Engineer: The target is a thiol-disulfide isomerase/thioredoxin from Paucimonas lemoignei.

Target sequence: MPPRSSRSRFTMLAMILAVTAALSQPLLAKEVSLQRWPSDATAPPLQLTDMDGKEWKLHALRGKVVVLNFWASWCGPCIDELPVFNELAANESYKGKLIILGVNFKESAGVIQRFSGEHQFHYPILMDKSGEYFKKWTNGVLPTTVVIDQQGRPRWRIMGELDRANSGLKPAIDRLLAEPPTSTSRRGAPEAK

Starting nanobody, numbered sequentially along the chain: QVQLQESGGGLVQAGGSLRLSCAAAGRTSSLRNMGWFRQAPGKEREFVGTMDLGGGSTYYADSVKGRFIISRDNAKNTVYLQMNSLKPEDTAVYYCAASSRIGILASLFKYWGQGTQVTVSS

The predicted pose of the binder on its target:
């Protein structure tokens, strides 16, 4: 008659599961998610050179959804979210439709090059050496991600580290890709009546 | 709620060194960023340097890079600013600041210490 030992093992298993669940901490409850780009704000310019010497101009990217990720090598949360952008850049369903650009805050080419030797980037890295684009596109927060529609208009911004479960990044990209590449006056004119 | 307390300021001759301390008390578990700003009389508050508390990586303003070193003591919730090769231009009130997010703009930092005076004489 030792039936209590089986109940103790079941209770200990339940307590172990509860402890591991408690240690997971629901940090997600207060994560900043997608915020609309201010509708009355003019889109800042973007014209920067990447690590290979190629110049990138935002207005030349119309017809594609563009994602800007502002980062620095000393920013732990920036590094932690890097796999999200590599996965998007490698996604074949986005080929020719989506452009991911990492905008580096105020680091030298040498620093970025050494960092790239330890952390793979599957997308271009633009050098914001003066930090002027960081000031114009962000509120001083690293990381910051901006999602830009096919007409070159910023639509969404995520300030702070992405939360894969609650960021809304991929749904926002997909929604913008489903919109027409250019606005059409024909649709607006008949429906206004 | 976080309270920050600086110490270690004072008068030093050019070329000398000082070490400032910033002790954090209260609900410090949400802090991700602790750093230093300074303000000389008649000038705007200037970023000096910061530490990402997650991994200990640091970032410095160009004016102090190579001369100032930020470090920490996790057991005491304290961040330090080691100031070497001091110049008269470094004379200012030095402020410790903290934030739950990474960044360098003063507007990002929610918590501030009272400031400590550093005077570098020629």
């Amino acid at each position: 008659m030792p039936p209590r030992s089986s109940r103790s093992r079941f209770t200990m298993l339940a307590m172990i599961l509860a402890v591991t669940a408690a240690l997971s901490q629901p940090l997600l409850a207060k994560e900043v998610s997608l915020q609309r780009w201010p509708s009355d704000a003019t889109a800042p310019p973007l014209q920067l050179t990447d690590m290979d010497g190629k110049e990138w101009k935002l207005h030349a990217l119309r017809g594609k959804v563009v994602v800007l990720n502002f980062w620095a090598s000393w920013c732990g949360p920036c590094i932690d979210e890097l796999p999200v952008f590599n996965e998007l850049a490698a996604n074949e369903s986005y080929k020719g439709k989506l452009i991911i650009l990492g905008v580096n805050f105020k680091e030298s080419a040498g620093v970025i090059q050494r960092f790239s030797g330890e952390h793979q980037f599957h997308y271009p890295i633009l050098m914001d050496k003066s930090g002027e684009y960081f000031k114009k596109w962000t509120n001083g927060v690293l990381p910051t991600t901006v999602v830009i529609d096919q007409q070159g208009r910023p639509r969404w911004r995520i300030m702070g580290e992405l939360d894969r479960a609650n960021s809304g990044l991929k749904p926002a990209i997909d929604r913008l890709l489903a919109e027409p590449p250019t606005s059409t006056s024909r649709r607006g004119a008949p429906e206004a009546k | 709620q976080v309270q920050l307390q600086e110490s270690g300021g004072g008068l030093v001759q050019a070329g000398g060194s000082l070490r400032l301390s910033c002790a954090a008390a209260g609900r410090t578990s949400s802090l991700r960023n602790m750093g230093w700003f300074r303000q000389a009389p008649g000038k705007e508050r200037e970023f000096v340097g910061t530490m990402d508390l997650g991994g200990g990586s640091t970032y410095y303003a160009d004016s102090v890079k190579g001369r100032f070193i930020i470090s920490r003591d996790n057991a005491k919730n304290t961040v330090y600013l080691q100031m070497n090769s001091l110049k008269p231009e470094d004379t200012a009130v030095y402020y410790c600041a903290a934030s739950s997010r990474i960044g360098i703009l003063a507007s990002l930092f929610k918590y501030w210490g009272q400031g400590t005076q550093v005077t570098v004489s020629s």

Analyst: All structures and binding effects here come from computation, not from measurement.

Engineer: The first candidate changes the binder's glycine 103 to tyrosine, in CDR3. The glycine just grazes the target's Gly140. What happens?

Analyst: It ranks far lower than the starting design, which remains the reference. The model finds no convincing way to seat it on the target. There may be no room for a ring here, or the loop may need a backbone shape that glycine adopts more easily.

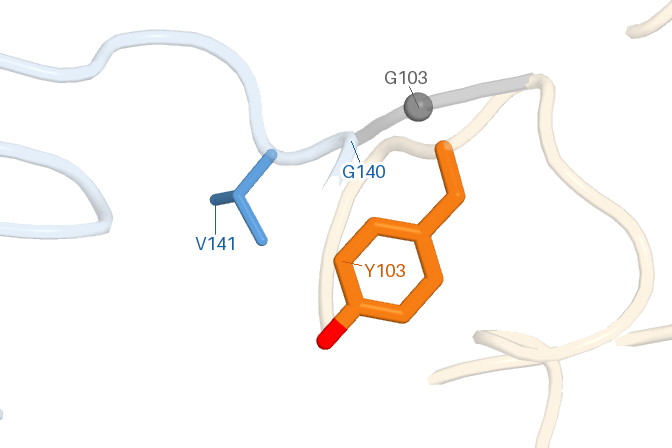
Glycine 103 to tyrosine near Gly140 and Val141, with the old side chain gray, the new one orange and target residues blue. Throughout, dashed lines are the polar contacts of just the one model drawn; the text counts only contacts that most of the models share.

Engineer: In CDR2, the binder's Tyr59 lies against the target's Trp74 and Phe105. What about tyrosine 59 to valine?

Analyst: The modelled interaction gets much weaker, and the reference stands. No reliable pose emerges. Valine is hydrophobic but short, and probably cannot replace the broad face that tyrosine offers those two target rings.

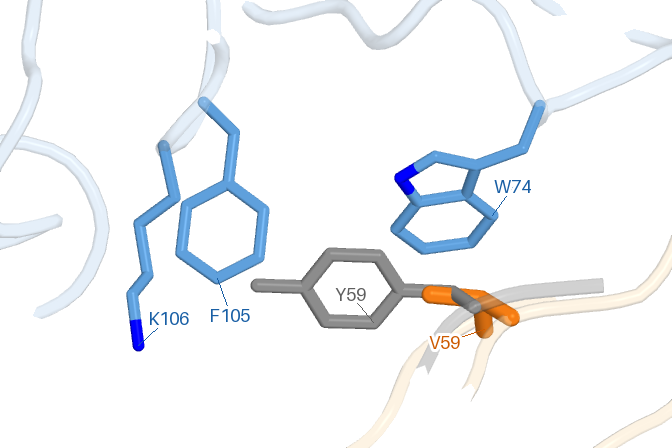
Tyrosine 59 to valine, with the target's Trp74, Phe105 and Lys106.

Engineer: Back in CDR3, the binder's Leu105 rests on the target's Gly140. How does leucine 105 to threonine fare?

Analyst: It ranks higher and becomes the reference. Thr105 only brushes the target's Asn139 and Gly140, but next door the binder's Ile104 gains a backbone-to-backbone hydrogen bond with Gly140. A smaller, more polar side chain may suit this target loop and let the two backbones draw together.

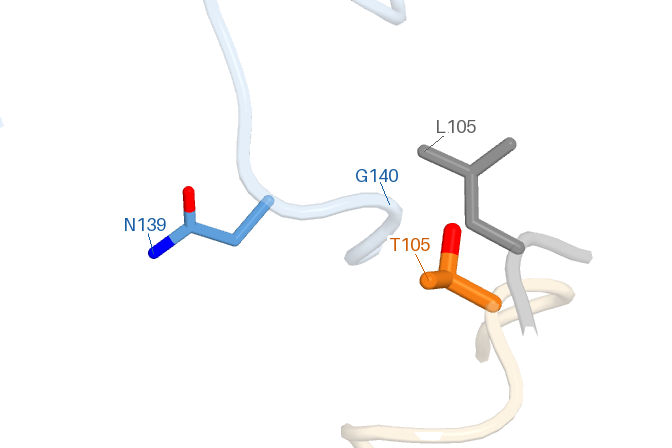
Leucine 105 to threonine, beside the target's Asn139 and Gly140.

Engineer: With Thr105 in place, take the binder's tyrosine 59 to lysine. The tyrosine still leans on the target's Trp74 and Phe105.

Analyst: That candidate is far less likely to bind, by the model, and is set aside. Its position on the target is uncertain. Lysine has length but no flat face, and its positive charge might also sit poorly near the target's Lys106.

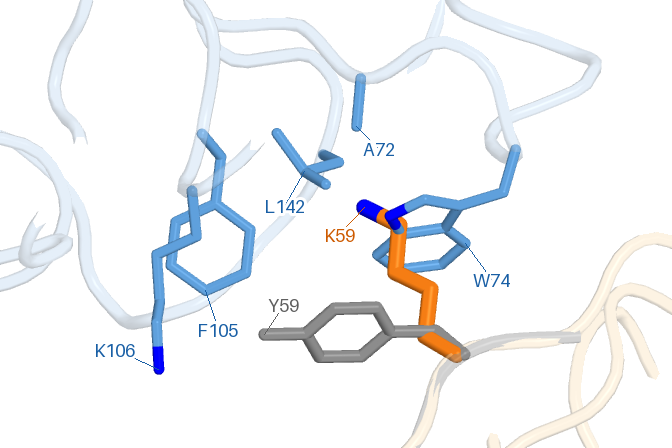
Tyrosine 59 to lysine, among the target's Ala72, Trp74, Phe105, Lys106 and Leu142.

Engineer: And tyrosine 59 to methionine, at that same contact with the target's Trp74 and Phe105?

Analyst: It ranks far below the reference, so the tyrosine stays. The model cannot place it with confidence. Methionine is long, uncharged and hydrophobic, so neither valine's shortness nor lysine's charge explains all these losses. The missing rigid ring is a likelier common cause.

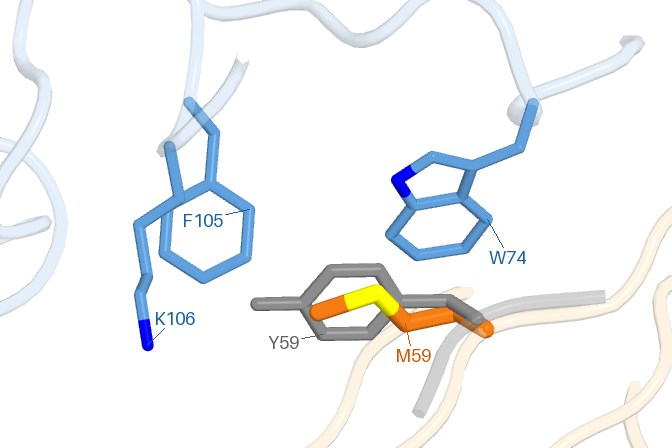
Tyrosine 59 to methionine, next to the target's Trp74, Phe105 and Lys106.

Engineer: The binder's Ile104 now sits against the target's Phe105 and Phe134, with its backbone hydrogen-bonded to Gly140. What does isoleucine 104 to arginine do?

Analyst: It greatly weakens the modelled interaction and is not kept. There is no dependable pose to inspect. Presumably a long, charged side chain fits badly among these hydrophobic rings, where it would give up water with little in return.

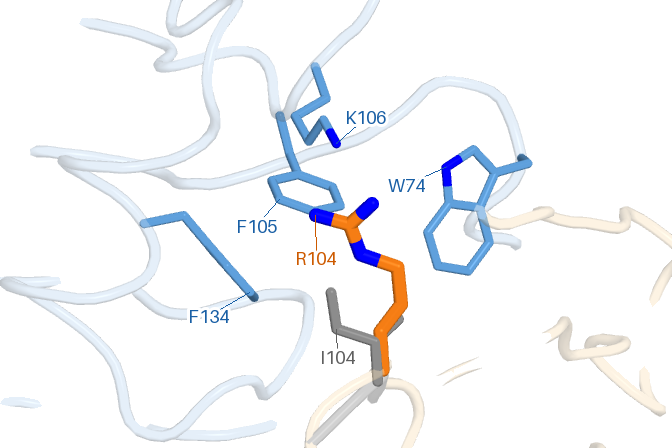
Isoleucine 104 to arginine, with the target's Trp74, Phe105, Lys106 and Phe134.

Engineer: What about isoleucine 104 to valine, starting from the same contacts with the target's two phenylalanines and Gly140?

Analyst: The ranking is about unchanged, and the reference keeps isoleucine. Val104 nestles against the target's Trp74 and Phe105, while the Phe134 contact and the Gly140 hydrogen bond no longer appear. A branched hydrophobic side chain one carbon smaller seems to serve, and that hydrogen bond is apparently not indispensable.

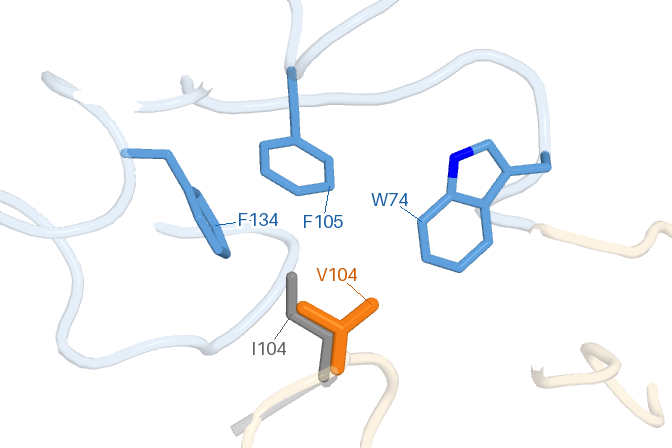
Isoleucine 104 to valine, by the target's Trp74, Phe105 and Phe134.

Engineer: Also in CDR3, the binder's Arg101 makes only glancing contact with the target's Val141 and Met159. How does arginine 101 to glycine come out?

Analyst: By the model, binding becomes much less likely, so the arginine stays. Gly101 holds no lasting contact with the target. The light contacts lost hardly explain so large a drop, though glycine may also loosen the loop right beside the binder's closely packed Ile102.

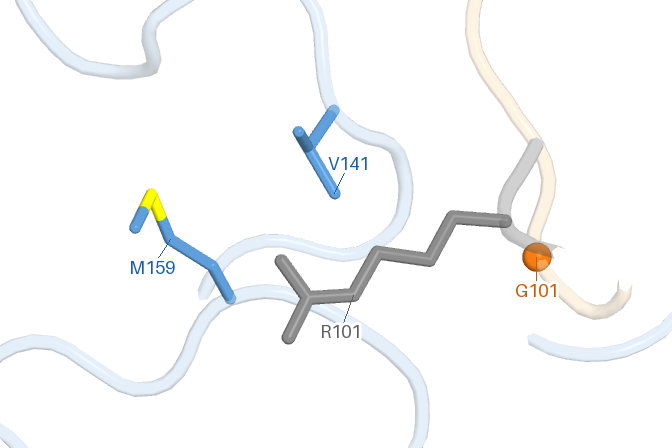
Arginine 101 to glycine, near the target's Val141 and Met159.

Engineer: In CDR2, the binder's Thr50 just reaches the target's Trp74 in the reference. What comes of threonine 50 to isoleucine?

Analyst: The modelled interaction is about as strong as before, and the substitution is not carried forward. Ile50 does press more fully against Trp74, as suits a larger hydrophobic side chain. The position seems to accept either residue, with no clear reward for the extra contact.

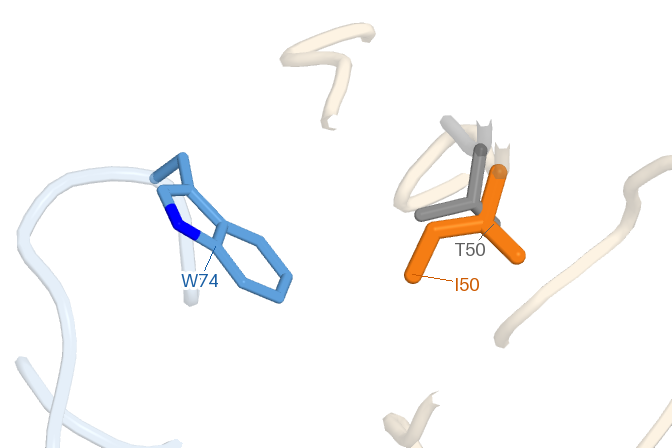
Threonine 50 to isoleucine, beside the target's Trp74.

Engineer: The binder's Thr58, in the same loop, also skims the target's Trp74. What about threonine 58 to aspartate?

Analyst: This candidate ranks lower, leaving the reference as it is. Asp58 makes the same faint contact, so the contacts don't account for the loss. Aspartate favors extended backbone less than threonine does, and might unsettle the stretch carrying the binder's Tyr59.

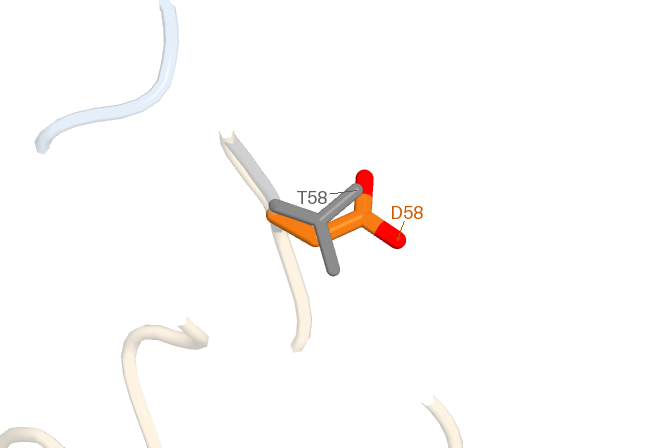
Threonine 58 to aspartate, with no target residue close enough to be drawn.

Engineer: Consider the binder's tyrosine 59 to glutamine, where the ring meets the target's Trp74 and Phe105.

Analyst: The modelled interaction becomes far weaker, and tyrosine is retained. Again no trustworthy pose appears. Glutamine can form hydrogen bonds, as tyrosine's hydroxyl can, but that seems insufficient. Like valine, lysine and methionine, it lacks the aromatic ring this patch appears to need.

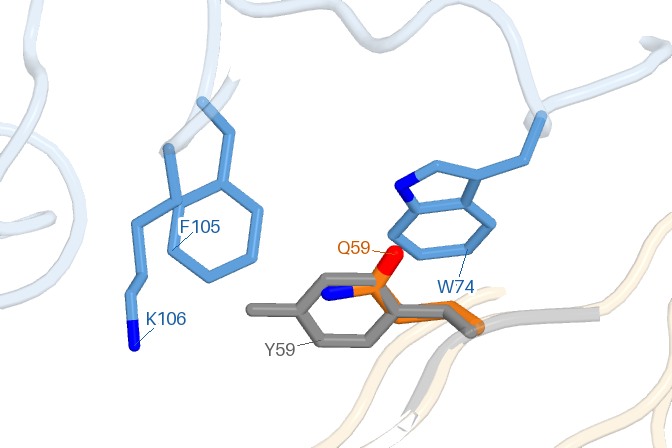
Tyrosine 59 to glutamine, with the target's Trp74, Phe105 and Lys106.

Engineer: In CDR3, the binder's Ile102 fits against the target's Trp74, Cys75, Pro77 and Leu142, and shares a backbone-to-backbone hydrogen bond with Leu142. What happens with isoleucine 102 to tyrosine?

Analyst: It ranks much lower and is dropped. The model settles on no clear arrangement of the two proteins. Isoleucine probably fills a snug hydrophobic hollow, where a longer, rigid ring would crowd the walls and push the paired backbones apart.

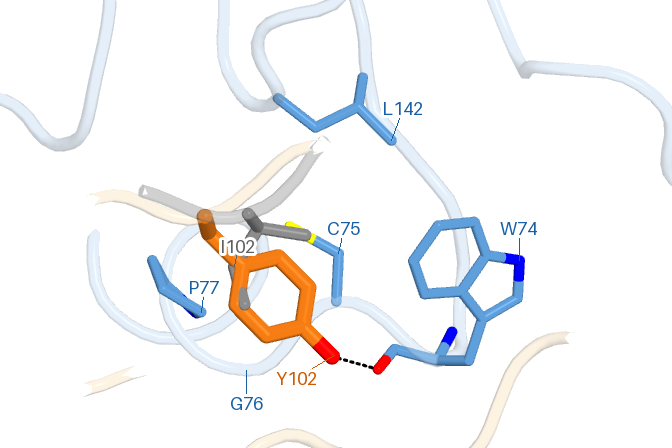
Isoleucine 102 to tyrosine, amid the target's Trp74, Cys75, Gly76, Pro77 and Leu142.

Engineer: And the binder's isoleucine 104 to glycine? That isoleucine touches the target's Phe105 and Phe134 and hydrogen-bonds to Gly140 through its backbone.

Analyst: The model makes it far less likely to bind, so the reference holds. It has no well-defined pose. Glycine could still form the backbone bond, but it removes the hydrophobic packing and adds flexibility. Together with valine and arginine, this suggests the site needs a medium-sized nonpolar side chain.

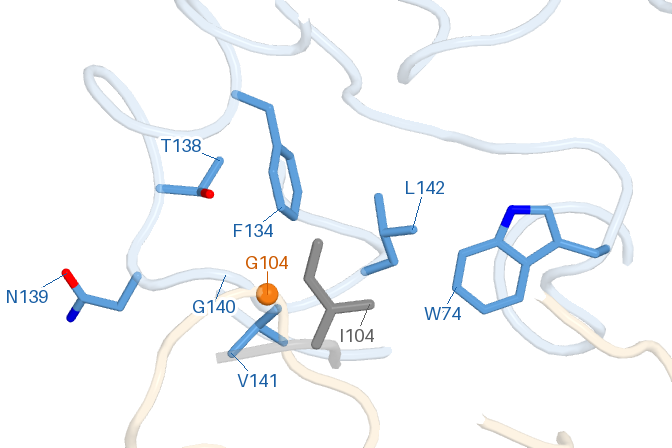
Isoleucine 104 to glycine, with the target's Trp74, Phe134 and the stretch from Thr138 to Leu142.

Engineer: Farther along CDR3, the binder's Leu108 lightly touches the target's Gly140 and Val141. How does leucine 108 to valine do?

Analyst: The modelled interaction gets stronger, and this becomes the reference, carrying both Thr105 and Val108. The valine sits more firmly on Gly140 and Val141, and the binder's Ile104 picks up contact with the target's Trp74. The shorter side chain may let CDR3 settle closer while keeping a hydrophobic surface against Val141.

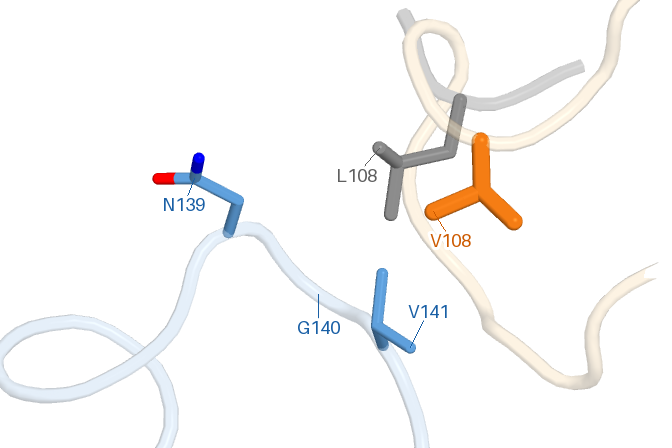
Leucine 108 to valine, near the target's Asn139, Gly140 and Val141.

Engineer: In CDR1, the binder's Asn33 has no persistent contact with the target. What does asparagine 33 to serine do?

Analyst: It ranks higher, so Ser33 joins the reference. The serine has no stable target contact either, which leaves the gain unexplained by contacts. A smaller residue might help the neighboring binder loops fit together, but that is a guess.

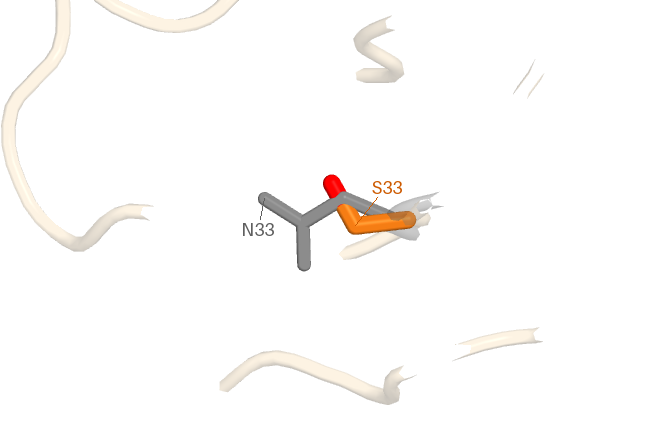
Asparagine 33 to serine, with no target residue near enough to be drawn.

Engineer: Which design comes out best overall?

Analyst: The one combining leucine 105 to threonine, leucine 108 to valine and asparagine 33 to serine. It ranks far higher than the start, and its predicted interface is confident.

Final sequence: QVQLQESGGGLVQAGGSLRLSCAAAGRTSSLRSMGWFRQAPGKEREFVGTMDLGGGSTYYADSVKGRFIISRDNAKNTVYLQMNSLKPEDTAVYYCAASSRIGITASVFKYWGQGTQVTVSS

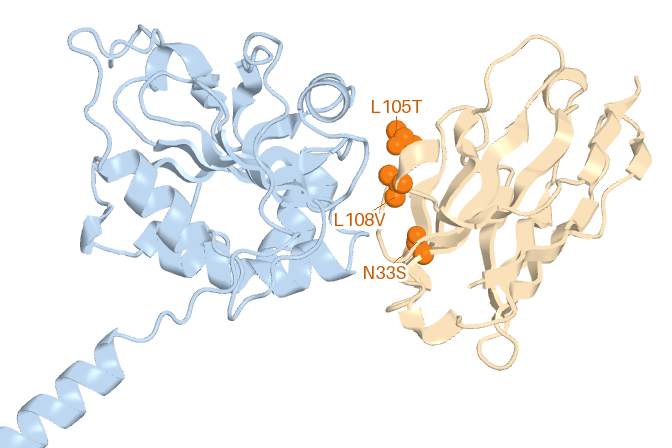
The whole final complex, with the target pale blue, the binder pale orange and the side chains that differ from the start as orange spheres.

Engineer: What does this target want from a binder?

Analyst: The predictions favor a closely fitted hydrophobic core. The binder's Tyr59 lays an aromatic ring against the target's Trp74 and Phe105. Binder Ile102 fits among the target's Trp74, Cys75, Pro77 and Leu142, and binder Ile104 meets Phe105 and Phe134, with valine doing about as well there. Both isoleucines form backbone hydrogen bonds, to the target's Leu142 and Gly140 respectively.

Around that core, the predictions favor compact side chains facing the target's loop. In the final model, binder Thr105 hydrogen-bonds to the backbone of the target's Asn139, and binder Val108 rests on Val141. A small serine is favored at binder position 33. The binder's Arg101 and Asp52 hydrogen-bond to the backbones of the target's Met159 and Gly76, and its Asp62 forms a salt bridge with the target's Lys106, though Asp52 and Asp62 are not themselves varied.

On the binder, the predictions argue against losing the ring at 59, bulky rings at 102 or 103, arginine or glycine at 104, glycine at 101 and aspartate at 58.